Student: The target is an RNA pyrophosphohydrolase from Actinomycetes: MSLHSVSVAGVVVREDGRVLVIRRADNGAWEAPGGVLELDEQPEAGACREVLEETGLQVEAVRLTGVYKNMARGVVALVFLCRPVGGEERTSSESVEVRWFTRSEIESHMTEAYAVRVLDALDLEAPPVRTHDGRRLLREPTASGSGIAS
The starting design is a 66-residue minibinder: LPEAIKNEPYLARVAYLYLDTGGDEDSYKILKHAQKKMGVDRVLRILGLSEVLSEEQKARIRAIVA

A model of the two together, with the target as the first chain:
Amino acid sequence: MSLHSVSVAGVVVREDGRVLVIRRADNGAWEAPGGVLELDEQPEAGACREVLEETGLQVEAVRLTGVYKNMARGVVALVFLCRPVGGEERTSSESVEVRWFTRSEIESHMTEAYAVRVLDALDLEAPPVRTHDGRRLLREPTASGSGIAS
Amino acid sequence: LPEAIKNEPYLARVAYLYLDTGGDEDSYKILKHAQKKMGVDRVLRILGLSEVLSEEQKARIRAIVA
């Protein structure tokens, strides 16, 4: 039986346009706050809970901004644009640093697969569905690119 | 994926892929979620039963979920 995990993430945008990111405790990578969606919680509530747990900030989920499937792991991520409404920044057992990145810092400090969901939230009105391998987006085959079996 | 890992429990497959890729965000989040939900001891017992993960690989994951 094939199963997927569902995750949620919050792209929290401050009034100056900077985006909340955390630095992972295990390898020092930067990412938007997020985690596994619990079976008994709504997706928006899950995104807000993860932001609160990992950063101390209270946020509101504004809208779904994209769906991202990690093809190597069978993880479907639901990403939400969020706005701050309270709380104070703190670290957690999963994050050793909390910062507010500019767009340029997102592009230069995060791998493509995880940077793109932040940029989509800033740039797009309609939520895309994208696939990736944990480092980079997977290109869609061209219309003529399936020259082998149907 | 190596054939042997396909028959392992989901958590062991996630751990294998985490180590194989240098720790992508999705694998990390799944391991931390498992730690939060079932506790360190139970995660370690599941990993300890794997016949595909080496003792070194198990020790690496133990450090993440500890």
Where do they meet?

Tutor: All the structures and binding effects here are computed, not measured. The binder relies mainly on its third helix and the stretch just before it. Binder L17, T21, D24 and S27 gather around target R73, while binder D26 sits against target N70, V75 and Y114. Further along, the binder's lysines face an acidic patch formed by target E31, E38, E53, E54 and E94.

Student: Does D to E at binder position 24 hurt binding?

Tutor: Yes, it is predicted to hurt. Binder D24, in the loop before helix 3, forms a salt bridge with target R73 and a hydrogen bond with target N70. Glutamate keeps the charge, so its extra length may be the problem, but the mutant cannot be placed reliably on the target.

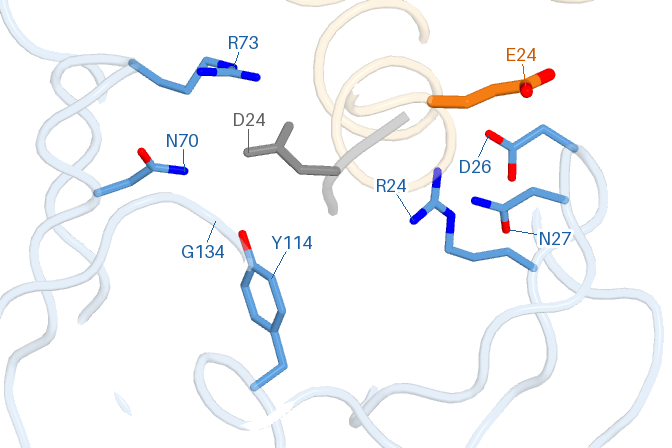
D to E at position 24, overlaid on the earlier pose near target N70 and R73, with the old side chain gray, the new one orange and target residues blue. Dashes in these pictures mark polar contacts in a single prediction; some don't hold up in repeat predictions, and the text doesn't count them.

Student: Do D to R at position 24 and K to T at position 29 make a better or a worse binder?

Tutor: A worse one, by prediction. Binder K29, in helix 3, forms salt bridges with target E31, E54 and E94, which threonine cannot do. Arginine at 24 would put a positive charge beside target R73. Either could be responsible, and the new pose is uncertain.

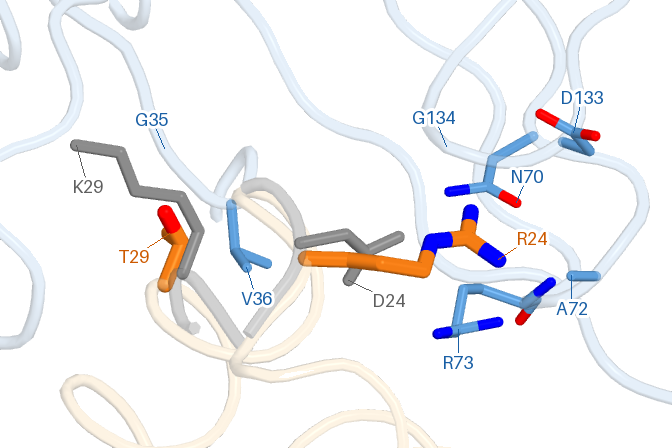
D to R at position 24 and K to T at position 29, overlaid on the earlier pose near target G35, N70 and R73.

Student: Is D to L at position 26 expected to increase affinity?

Tutor: No, a decrease is expected. Binder D26, early in helix 3, hydrogen-bonds to target N70 and Y114. No dependable pose emerges for leucine, but its side chain cannot make those bonds, which probably explains the loss.

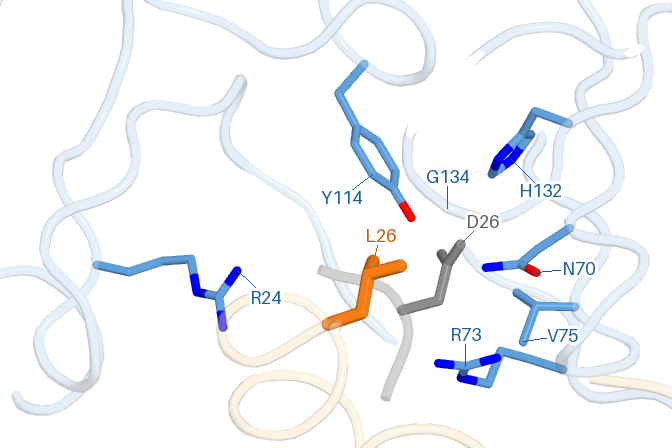
D to L at position 26, overlaid on the earlier pose near target N70, V75 and Y114.

Student: True or false: K to T at position 29 with I to L at position 64 would outperform the best design so far.

Tutor: False, it is predicted to underperform. Threonine again gives up lysine's reach into the acidic patch, while binder I64, in helix 5, originally rests against target D26. The mutant's placement is unclear, and the two effects cannot be separated.

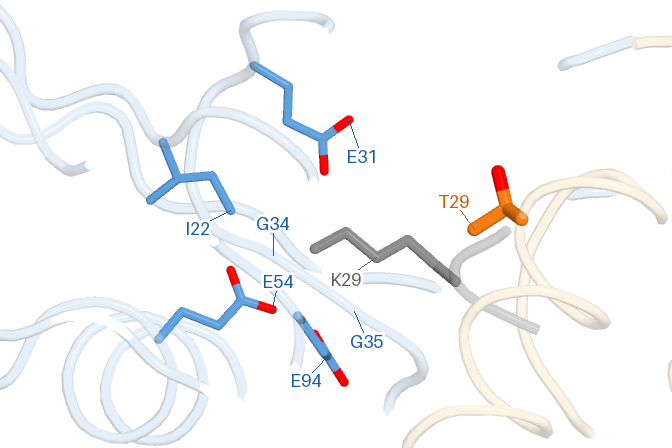
K to T at position 29, overlaid on the earlier pose near target E31, E54 and E94.

Student: Are T to S at position 21 and I to V at position 30 together predicted to strengthen or weaken binding?

Tutor: They are predicted to weaken it. Binder T21, in helix 2, hydrogen-bonds to target R73, and binder I30, in helix 3, grazes target S5, V36 and V75. Each mutation trims away one carbon, but without a trustworthy pose the contacts do not explain the decline.

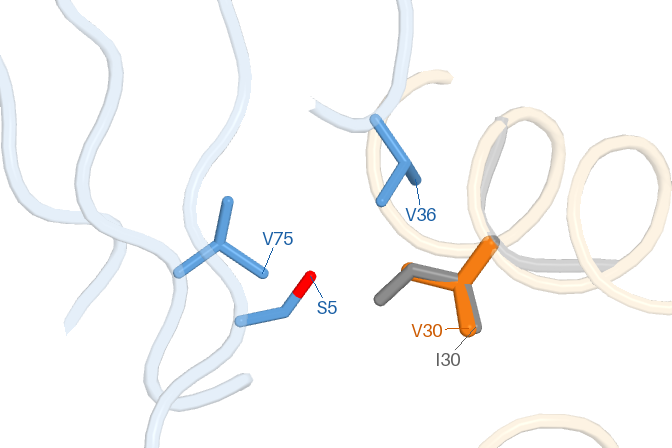
I to V at position 30, overlaid on the earlier pose near target S5, V36 and V75.

Student: Explain what Y to K at position 18 with K to M at position 29 does to binding.

Tutor: The pair impairs predicted binding. Binder Y18, in helix 2, hydrogen-bonds to target D26, and a flexible lysine may replace it poorly. Methionine at 29 is long but offers the target's glutamates no charge or hydrogen-bond donor. Both are possible causes, as the new contacts are unresolved.

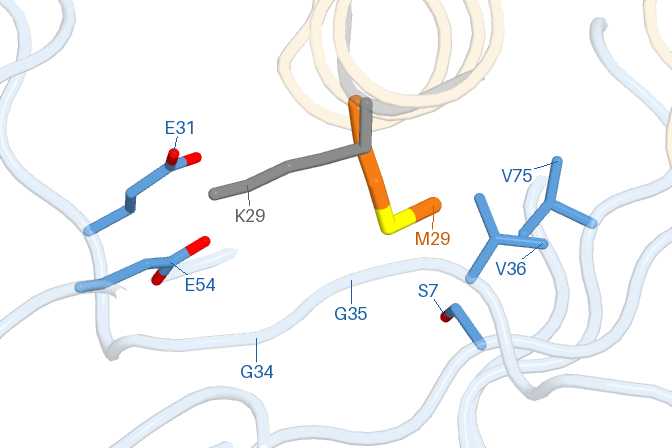
K to M at position 29, with target E31, G34, G35 and E54.

Student: Does G to D at position 23 with D to H at position 24 hurt binding?

Tutor: Yes, predicted binding suffers. The backbone of binder G23 hydrogen-bonds to target R24 and N27, perhaps using a loop shape that only glycine adopts easily. Histidine at 24 also removes the negative charge facing target R73. The mutant has no reliable pose, and neither mutation can be singled out.

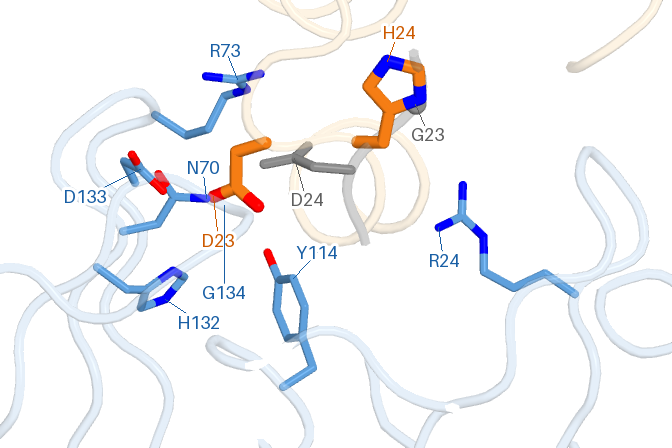
G to D at position 23 and D to H at position 24, overlaid on the earlier pose near target R24, N70 and R73.

Student: Does Y to L at position 28 make a better or a worse binder?

Tutor: A worse binder is predicted. Binder Y28, in helix 3, lies against target R24 and D26 and hydrogen-bonds to the backbone of target E94. Leucine lacks both the flat ring and the hydroxyl, a plausible cost, though where it sits is uncertain.

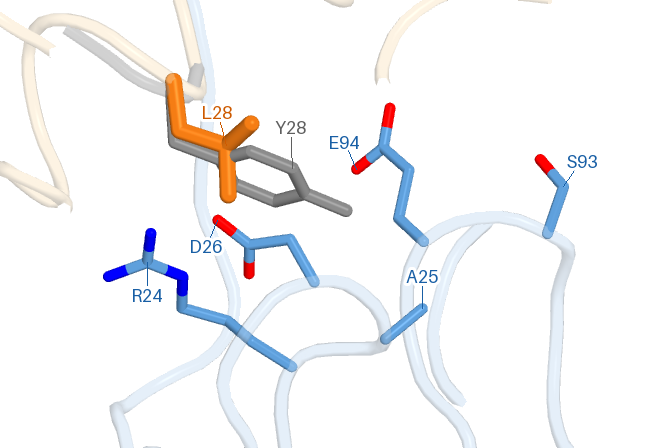
Y to L at position 28, overlaid on the earlier pose near target R24, D26 and E94.

Student: Is Y to I at position 28 expected to increase affinity?

Tutor: No, a decrease is expected, again without a settled pose. Like leucine, isoleucine is hydrophobic but offers no aromatic face to target R24, which suggests that hydrophobicity alone is not enough here.

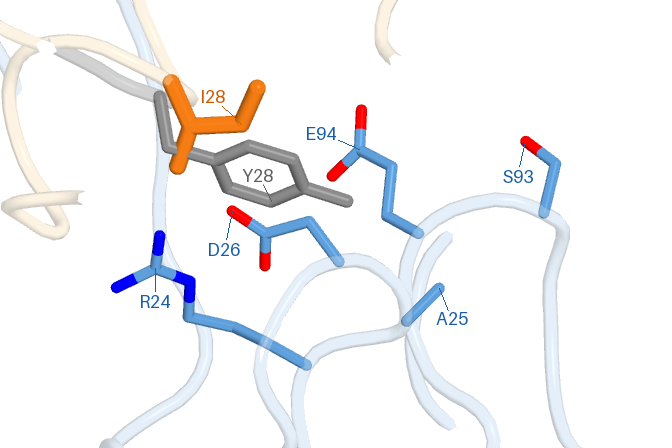
Y to I at position 28, overlaid on the earlier pose near target R24, D26 and E94.

Student: True or false: K to H at position 29 would outperform the best design so far.

Tutor: True, it is predicted to outperform the starting design, and it is carried forward. Like lysine, histidine nestles against target G34 and G35 and bonds to the G34 backbone. The salt bridges give way to a hydrogen bond with target E31. Elsewhere, binder D24, Y28 and K36 lose their links to target N70, E94 and E53, respectively. The contacts alone hardly explain a gain, but a compact polar ring may be less costly to bury than a charged lysine.

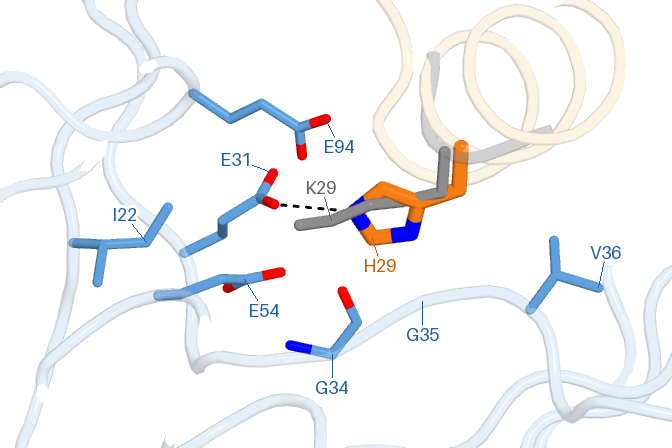
K to H at position 29, with target E31, G34 and G35.

Student: Is D to K at position 24 predicted to strengthen or weaken binding?

Tutor: It is predicted to weaken it greatly. In the best design so far, binder D24 pairs with target R73 and hydrogen-bonds to target Y114. Lysine yields no clear pose and probably repels the arginine. Together with the glutamate mutant, this suggests that both negative charge and short length matter.

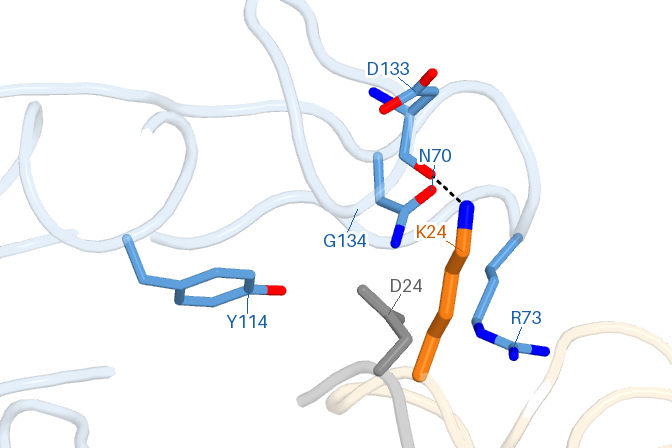
D to K at position 24, with target N70, R73 and Y114.

Student: Explain what T to S at position 21 does on its own.

Tutor: It greatly enhances predicted binding, so it is kept. By now binder T21 only brushes target R73 and R135, and serine only brushes R73. Elsewhere, binder D26 gains a backbone hydrogen bond to target Y114, and binder I30 settles against target S5. The smaller side chain may let helix 3 seat better, although the earlier mutant containing it shows that any benefit depends on context.

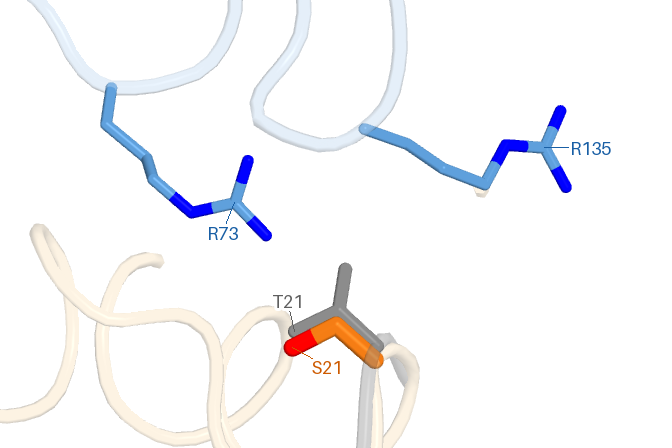
T to S at position 21, with target R73 and R135.

Student: Does L to D at position 17 hurt binding?

Tutor: No, predicted binding is essentially unchanged, and leucine stays. Binder L17, in helix 2, rests on target R73 and bonds to it through the backbone, whereas aspartate makes a salt bridge. The binder's N-terminus gains contacts with target L3, V36 and L39, but binder Y10, G23 and D24 lose contacts with target R73, N27 and Y114, respectively. The gains and losses may cancel.

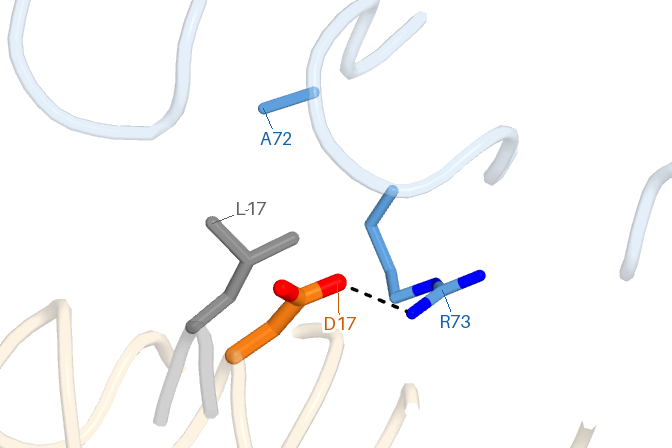
L to D at position 17, with target A72 and R73.

Student: Does L to F at position 53 make a better or a worse binder?

Tutor: Neither; it stays comparable in the predictions and is not kept. This loop position makes no lasting contact with the target with either side chain.

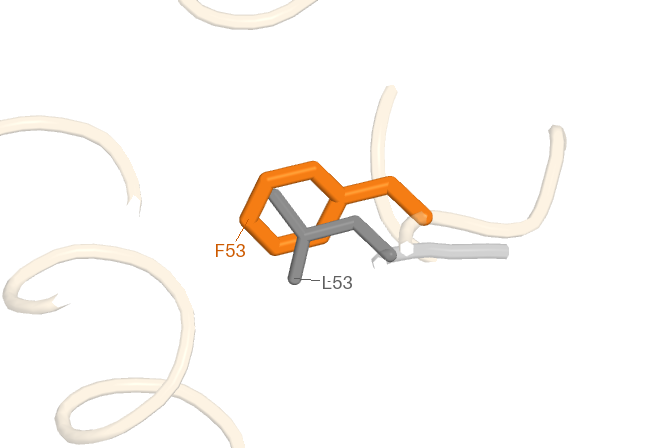
L to F at position 53, with no target residue close enough to draw.

Student: Is G to H at position 22 expected to increase affinity?

Tutor: No, a decrease is expected. The backbone of binder G22 hydrogen-bonds to target N27, which histidine merely skims. Binder G23 also loses its bond to N27, binder Y10 its bond to target R73, and binder D24 its packing against target Y114. A bulky side chain probably distorts this loop.

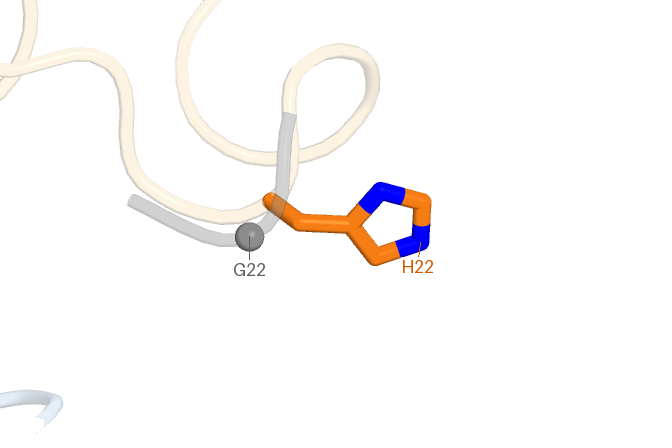
G to H at position 22, with no target residue close enough to draw.

Student: True or false: L to M at position 1 with I to V at position 30 would outperform the best design so far.

Tutor: True, it is predicted to do better, and both mutations are kept. Neither residue at position 1 holds a steady contact with the target. Binder I30 presses against target S5 and V75, while valine only lightly meets those and target V36. These contacts do not explain the gain, and neither mutation can take the credit alone.

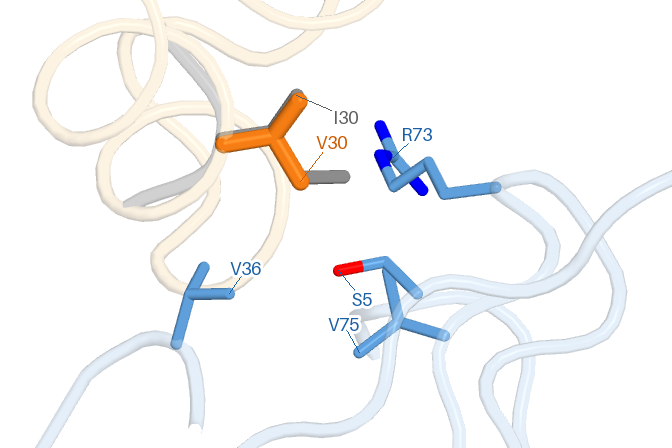
I to V at position 30, with target S5, V36 and V75.

Student: Is L to F at position 17 predicted to strengthen or weaken binding?

Tutor: It is predicted to weaken it sharply. Phenylalanine lies against target A72 and R73 but loses leucine's backbone bond to R73. Binder D24 gains a hydrogen bond to target N70, yet loses its salt bridge and packing with R73, and binder S27 loses its bond to that arginine too. The large ring seems to pull R73 from its partners.

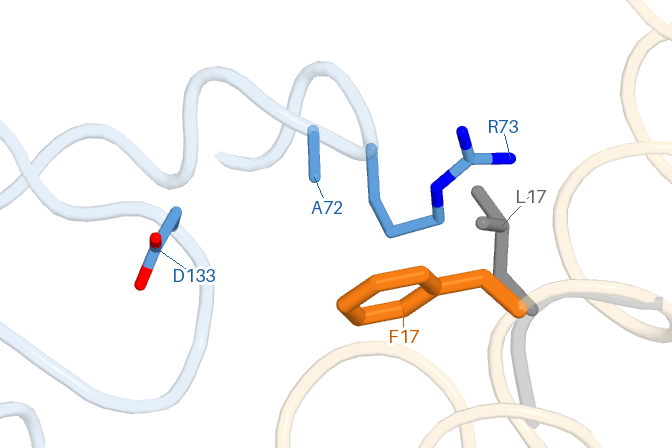
L to F at position 17, with target A72, R73 and D133.

Student: Which design is best overall?

Tutor: The one with L to M at position 1, T to S at position 21, K to H at position 29 and I to V at position 30: MPEAIKNEPYLARVAYLYLDSGGDEDSYHVLKHAQKKMGVDRVLRILGLSEVLSEEQKARIRAIVA
Its predicted binding is far better than the start's, and its interface is modelled with confidence. The mutations at 21 and 30 are unfavorable as a pair in the starting design, so their value may depend on binder H29.

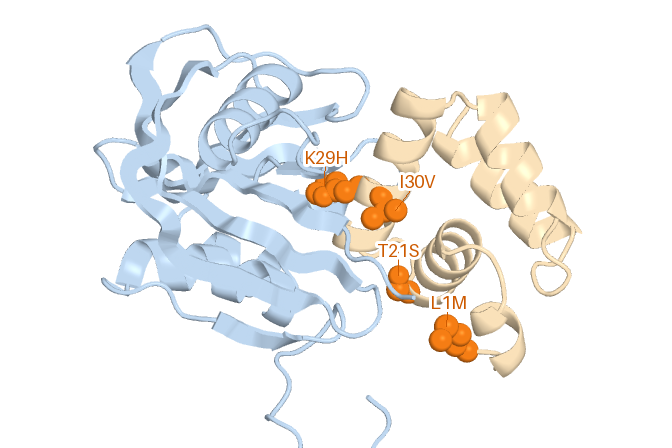
The whole final complex, with the target pale blue, the binder pale orange and side chains that differ from the start as orange spheres.

Student: What does this target want from a binder?

Tutor: The predictions favor short acidic side chains at binder positions 24 and 26, engaging target R73, N70 and Y114. They favor glycines at binder 22 and 23, whose backbones reach target N27 and R24, and tyrosine at binder 28 against target R24 and D26. At binder 29, histidine is preferred beside target E31, G34 and G35, while binder K36 and K37 pair with target E94 and E38.

Around target R73, they favor a small serine at binder 21 once H29 is present, and accept leucine or aspartate at binder 17. They disfavor a bulky ring at binder 17 or 22, a longer or positive side chain at 24, and aliphatic replacements at 26 or 28.